User: The target is an Asp23/Gls24 family envelope stress response protein from Natrialbaceae: MSERDTVIERIAAATLRVDVPLERGGELAVAAQEALESLAIVRYADVRELGAVDAGDDGLAVTIDCRLTLHGDDATAAEATGRQALREADRVLGIDRFETVDGPYRIERW

The starting minibinder, 71 residues long, is: NKNLTPADRREKRLLKKFVKAAKKMEKQPGKTEQFNSTVLEIIKRKGIKLAQLSIDEFLDVAEEAIDIVMN

Folding the sequences together gives this model.
Amino acid sequence: MSERDTVIERIAAATLRVDVPLERGGELAVAAQEALESLAIVRYADVRELGAVDAGDDGLAVTIDCRLTLHGDDATAAEATGRQALREADRVLGIDRFETVDGPYRIERW
Amino acid sequence: NKNLTPADRREKRLLKKFVKAAKKMEKQPGKTEQFNSTVLEIIKRKGIKLAQLSIDEFLDVAEEAIDIVMN
Repeated sequence: MSERDTVIERIAAATLRVDVPLERGGELAVAAQEALESLAIVRYADVRELGAVDAGDDGLAVTIDCRLTLHGDDATAAEATGRQALREADRVLGIDRFETVDGPYRIERW
Repeated sequence: NKNLTPADRREKRLLKKFVKAAKKMEKQPGKTEQFNSTVLEIIKRKGIKLAQLSIDEFLDVAEEAIDIVMN
């Protein structure tokens, strides 16, 4: 097993404005969670509260208060790198708040 | 290969109405904020939170809030 099979895990508290696609009925919070978990850096999303909802490009632009479990390689160890990855994601329309609240942890995967 | 049920078609129709109205509201200062406050007021009277709504329920509440804010 090589060192390249490790990831760095962080927990961030965030308030994000996210473009949430509408594909089927269901709860708005579940759609928001799935939209966040579709992001490459996001392993898990815990949606704490939903705020403003506006029109998005292909669905709803939803403001989400959440806790994110973020996974990255060693190059993403800094908080700024995690925030920048979110900012560059097409689905993330804005970041009102981003704060690492736990980690980093080194996790082995196979 | 059927991708849409009658409920899915209704949801798409309501979403299109919401998107059109939301774009109009964005052109008027303060209207989007009034809309979101009105949505929260409506659901608070029902004893629920935004996160507990289905997408269809949100769109129904949104249509009511748009009527209040834009008329």

Where do they meet?

Expert: The site spans the target's strand residues R48 to A55 and L60, loops P21 to G26 and G56 to G59, and helical residues around L28. The binder faces it with L15, F18 and V19 on helix 1, N36 on helix 2, loop residues L50, A51 and L53, and I55 and F58 on helix 3. All structures and outcomes here are computed predictions, not laboratory measurements.

User: With the start as the reference, what comes of E to D at position 11 plus F to K at position 18?

Expert: The pair underperforms in silico. Binder E11 only grazes the target, while F18 rests against target V53, D54 and L60. The variant cannot be placed reliably. Putting a charge on that largely nonpolar patch may be the cost, but neither swap is isolated.

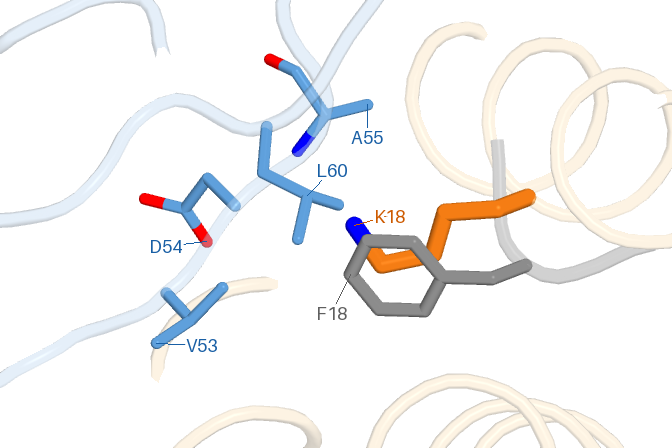
F to K at position 18 near target V53, D54 and L60, with the old side chain gray, the new orange and target residues blue. Each close-up shows one of several predicted models, with close polar atoms joined by dashes; a bond that most other predictions lack is treated as absent in the text.

User: What about A to N at position 51?

Expert: The modelled interaction is about unchanged. Binder A51 touches target L50, whereas asparagine hydrogen-bonds to the backbone of target R48 and L50 and meets E49. These added contacts bring no clear benefit here.

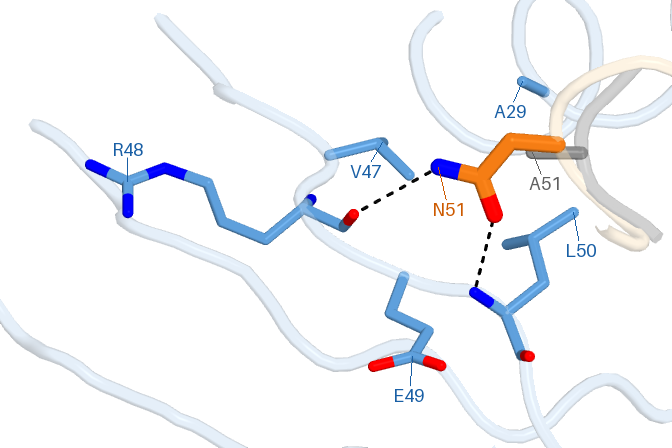
A to N at position 51, beside target R48, E49 and L50.

User: And A to Q at position 51 with I to W at position 55?

Expert: This step underperforms in silico. Binder A51 meets target L50 and I55 nestles against target L22 and L28, but the variant has no dependable pose to compare. Tryptophan may be too bulky, though glutamine could also contribute.

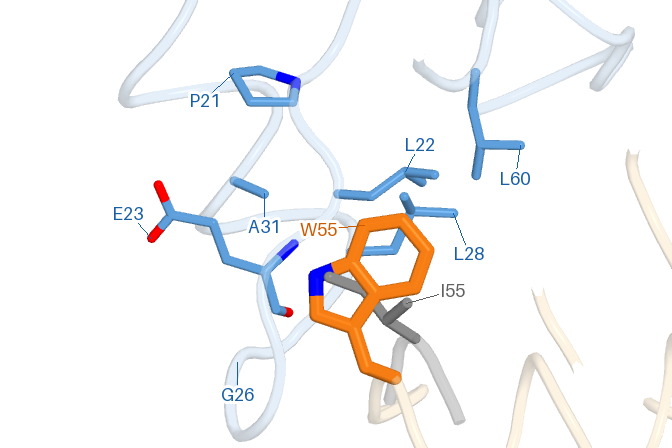
I to W at position 55, near target L22, G26 and L28.

User: How about V to I at position 19 and I to M at position 55?

Expert: They come out level in silico. Binder position 19 still touches target A55. M55 keeps target L22 and reaches L60, giving up L28 and a backbone hydrogen bond to G26. These nonpolar replacements seem to trade comparable contacts.

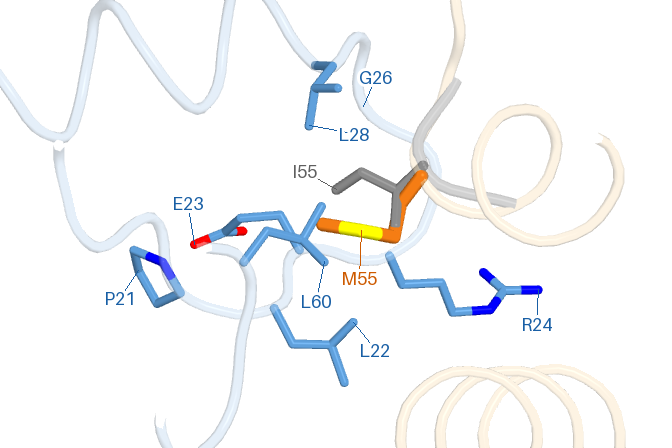
I to M at position 55, among target L22, L28 and L60.

User: What does F to S at position 58 do?

Expert: The modelled interaction gets much weaker. Binder F58 lies against target L28, V53 and L60, and with serine no trustworthy pose emerges. A small polar side chain probably leaves this hydrophobic cluster uncovered. The start remains the reference.

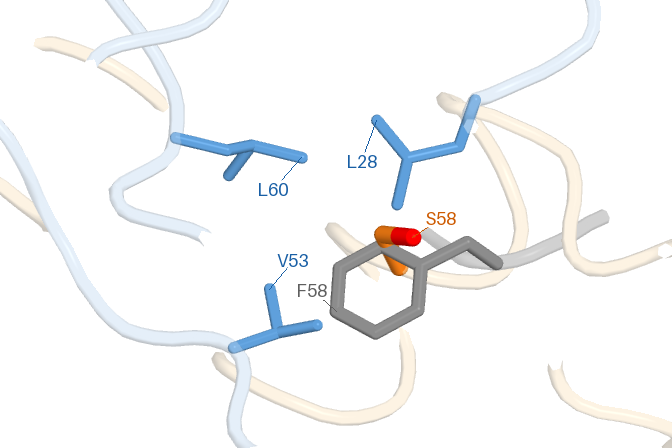
F to S at position 58, facing target L28, V53 and L60.

User: And L to H at position 15?

Expert: It outperforms the start in silico by a wide margin and becomes the reference. Histidine keeps leucine's contacts with target L22 and G59, adds D58, and hydrogen-bonds to the backbone of G56 and G59. A compact polar ring plausibly suits a loop whose glycines leave the backbone accessible. Elsewhere, binder A51 gains a backbone hydrogen bond with target A29, while binder V19 and N36 lose some packing.

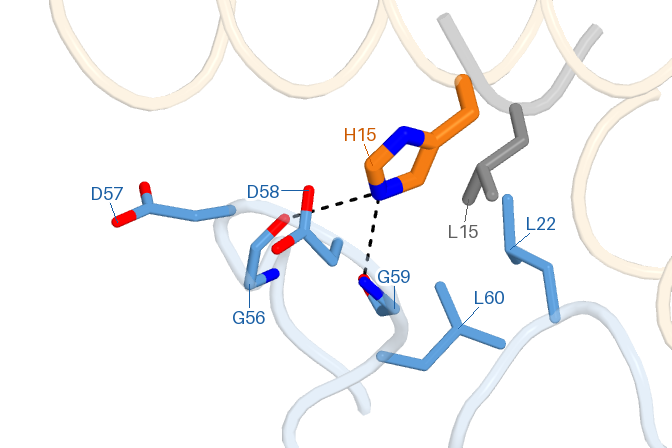
L to H at position 15, by target L22, G56, D58 and G59.

User: What happens with H to V at position 15?

Expert: Valine underperforms heavily in silico. It retains target L22 and G59 but loses D58, and its side chain cannot form histidine's hydrogen bonds. It is probably too short and nonpolar to engage this loop fully.

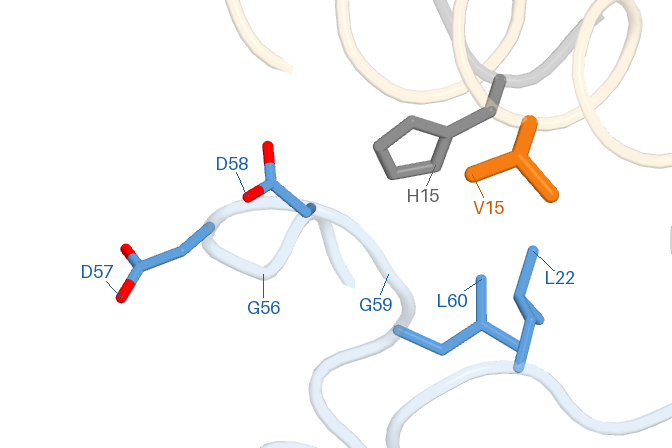
H to V at position 15, near target L22, D58 and G59.

User: And H to F at position 15?

Expert: The modelled interaction gets weaker, so H15 stays. Phenylalanine keeps target L22, D58 and G59 and adds D57 and L60, but the hydrogen bonds disappear. Broader contact apparently does not replace histidine's polar fit.

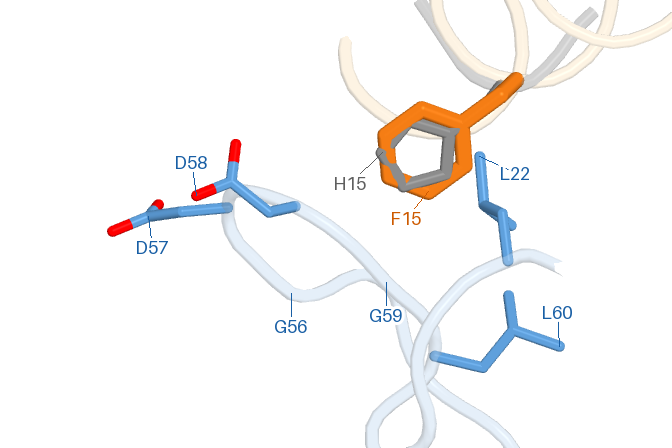
H to F at position 15, alongside target L22 and G56 to L60.

User: What about E to R at position 11?

Expert: This swap outperforms in silico and joins H15 in the reference. Binder E11 merely brushes target L22, while arginine lies along target R24 and hydrogen-bonds to the backbone of E23. Its reach may help, as may a positive charge facing an acidic target.

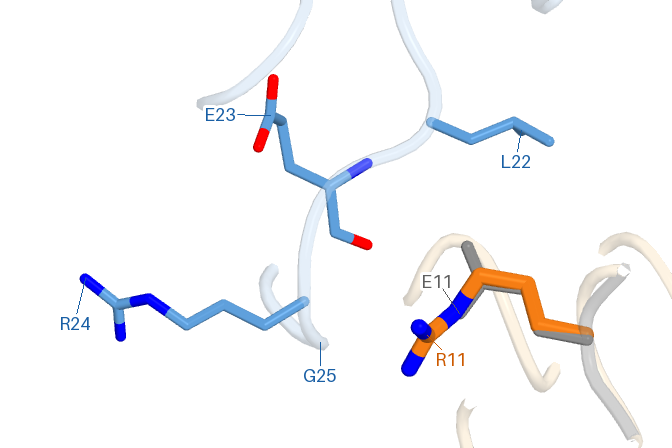
E to R at position 11, beside target L22, E23 and R24.

User: How does N to K at position 36 fare?

Expert: It makes no real difference in silico and is not kept. Binder N36 only skims the strand, whereas lysine contacts target A52 and forms a salt bridge with D54. Competition from water may leave that pairing worth little.

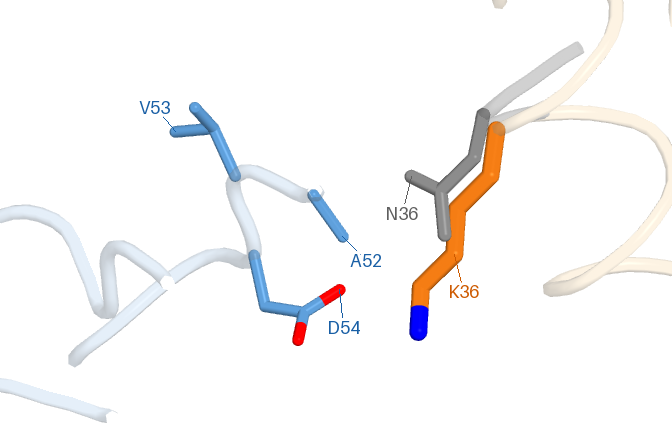
N to K at position 36, near target A52, V53 and D54.

User: And F to W at position 18 together with F to Q at position 58?

Expert: Together they weaken the modelled interaction. Binder W18 keeps target D54, A55 and L60 and adds V53. Binder Q58 keeps target V53 but loses L60, and binder R11 loses its hydrogen bond. Reduced hydrophobic cover at position 58 would fit the serine result, but the two swaps cannot be separated.

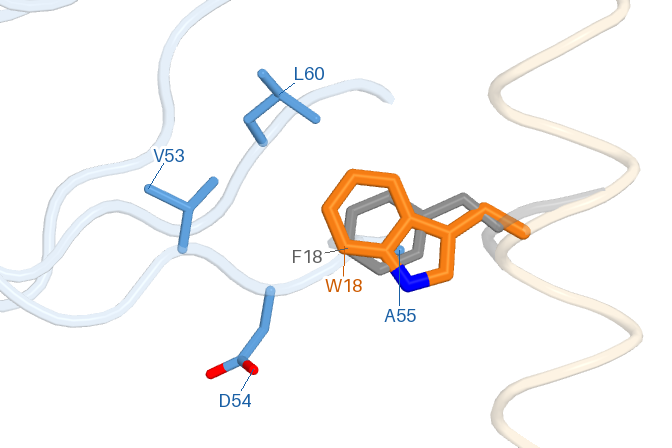
F to W at position 18, against target V53, D54, A55 and L60.

User: What follows from L to R at position 50?

Expert: The design ties with the reference in silico. The binder's leucine touches target L28, L50 and V53, while arginine forms a salt bridge with target E49 and a hydrogen bond to the backbone of target L50. Polar gains seem to offset lost packing, and leucine stays.

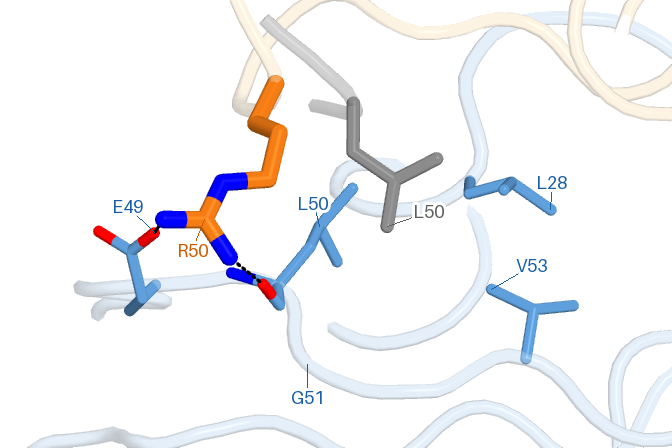
L to R at position 50, near target L28, E49, L50 and V53.

User: What about H to Y at position 15?

Expert: The modelled interaction gets far weaker. Tyrosine still hydrogen-bonds to the backbone of target G56 and G59, and it exchanges D58 for L60, so the contacts do not explain so large a drop. Perhaps the longer side chain makes those bonds only with a poorer fit.

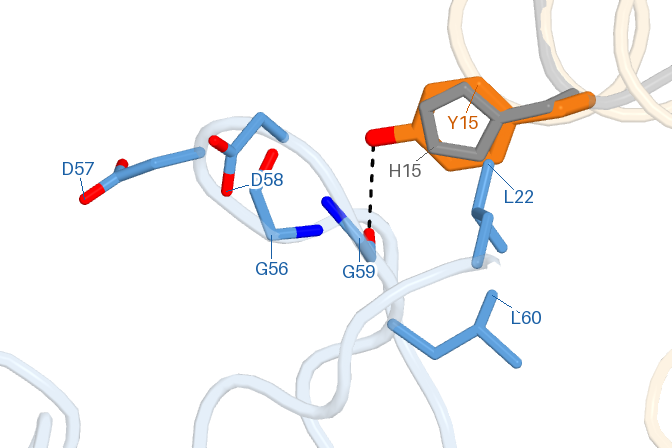
H to Y at position 15, by target G56, G59 and L60.

User: And F to L at position 18?

Expert: In silico, leucine underperforms by a large margin. Binder F18 spans target D54, A55 and L60, whereas leucine reaches only A55. Binder R11, L50 and A51 lose contacts too. Hydrophobicity alone seems insufficient without the ring's breadth.

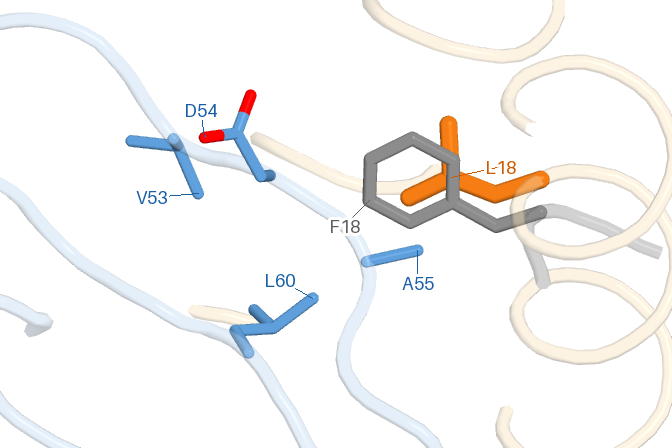
F to L at position 18, facing target D54, A55 and L60.

User: How about A to S at position 22 with A to N at position 51?

Expert: The modelled interaction gets stronger, and both swaps enter the reference. Binder position 22, on helix 1, only grazes target A55 before and after. Binder N51 replaces alanine's contact on target L50 with hydrogen bonds to the backbone of R48 and L50, and touches E49. An amide suits an accessible strand backbone, but that swap alone is neutral in the starting design, so neither swap can take sole credit.

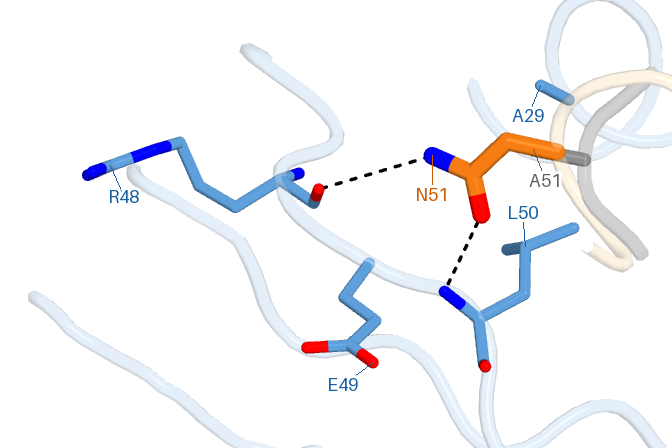
A to N at position 51, alongside target A29, R48, E49 and L50.

User: What does D to Q at position 8 do?

Expert: The result is essentially unchanged in silico, and D8 stays. Neither side chain at this helix 1 position holds a steady target contact, which probably explains why removing the charge matters little.

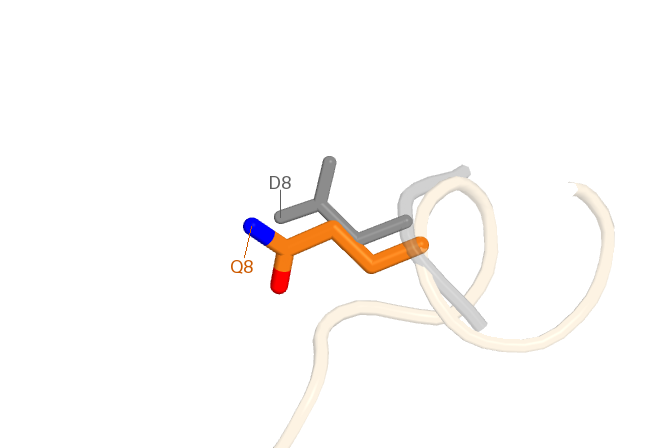
D to Q at position 8, with no target residue near enough to draw.

User: And L to K at position 50?

Expert: Lysine matches the reference in silico and is not carried forward. Like leucine, it touches target L50, and it adds a hydrogen bond to that residue's backbone and a salt bridge with target E49. As with arginine, the cost of shedding water may cancel the gain.

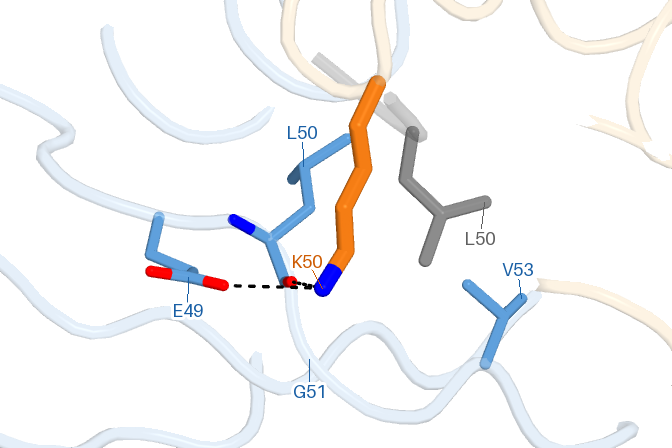
L to K at position 50, beside target E49 and L50.

User: What does H to F at position 15 do in this reference?

Expert: It underperforms in silico here too. The ring keeps target L22, D58 and G59 and adds L60, but forfeits the hydrogen bonds to G56 and G59. This again suggests that the loop favors histidine's combination of size and polarity.

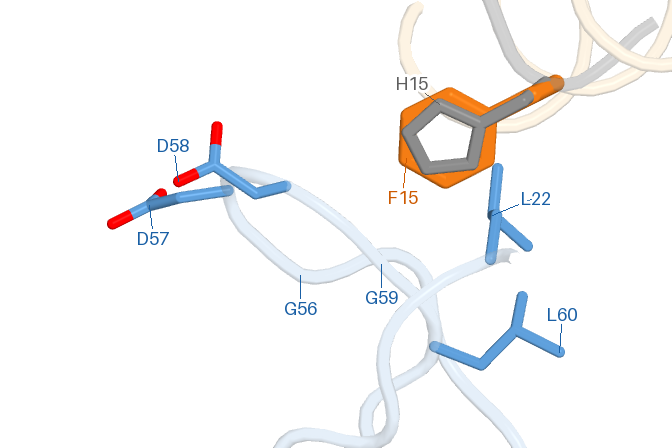
H to F at position 15, near target L22, G56, G59 and L60.

User: And D to Q at position 8 with L to I at position 53?

Expert: The modelled interaction holds about steady, so neither is kept. Binder Q8 hydrogen-bonds to the backbone of target E23, where D8 has no lasting contact. Binder I53 preserves leucine's backbone hydrogen bond with target L28 and adds packing there. Those additions appear to count for little.

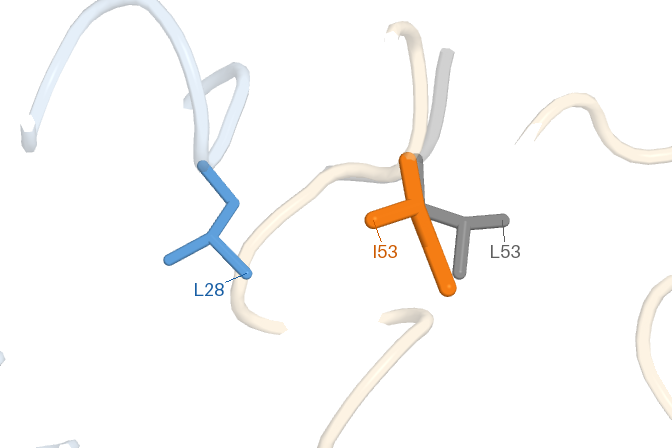
L to I at position 53, next to target L28.

User: Which design ranks best overall?

Expert: The design with R11, H15, S22 and N51 far outperforms the start in silico, with a confidently predicted interface. Its sequence is: NKNLTPADRRRKRLHKKFVKASKKMEKQPGKTEQFNSTVLEIIKRKGIKLNQLSIDEFLDVAEEAIDIVMN

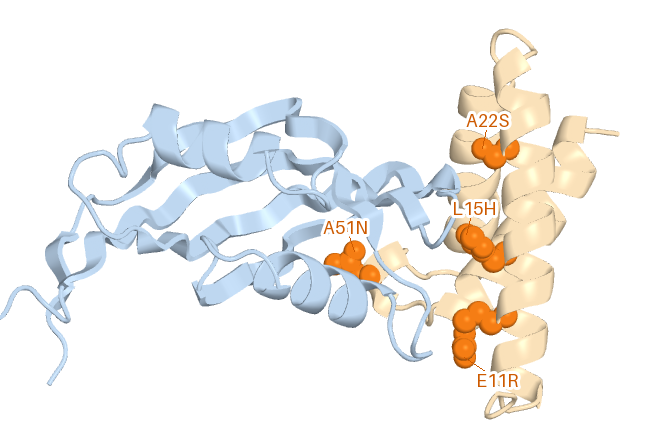
The whole final complex, with the target pale blue, the binder pale orange and side chains that differ from the start as orange spheres.

User: What does this target want from a binder?

Expert: The predictions favor phenylalanine at binder position 18, over target D54, A55 and L60, and at position 58, over target L28, V53 and L60. Beside that core, they favor histidine at position 15, hydrogen-bonded to the backbone of target G56 and G59, and arginine at position 11, along target R24.

Backbone bonds complete the interface. Binder N51, favored in combination with S22, reaches target R48 and L50, while the main chain of binder L53 and I55 pairs with target L28 and G26. Binder position 50 accepts leucine, arginine or lysine, and similar nonpolar replacements appear tolerated at 19, 53 and 55.

The predictions argue against leucine, valine, phenylalanine or tyrosine at 15, leucine at 18 and serine at 58. Lysine at 18, tryptophan at 55 and glutamine at 58 are suspect, though only from paired swaps. Extra salt bridges to target E49 or D54 bring no clear predicted gain.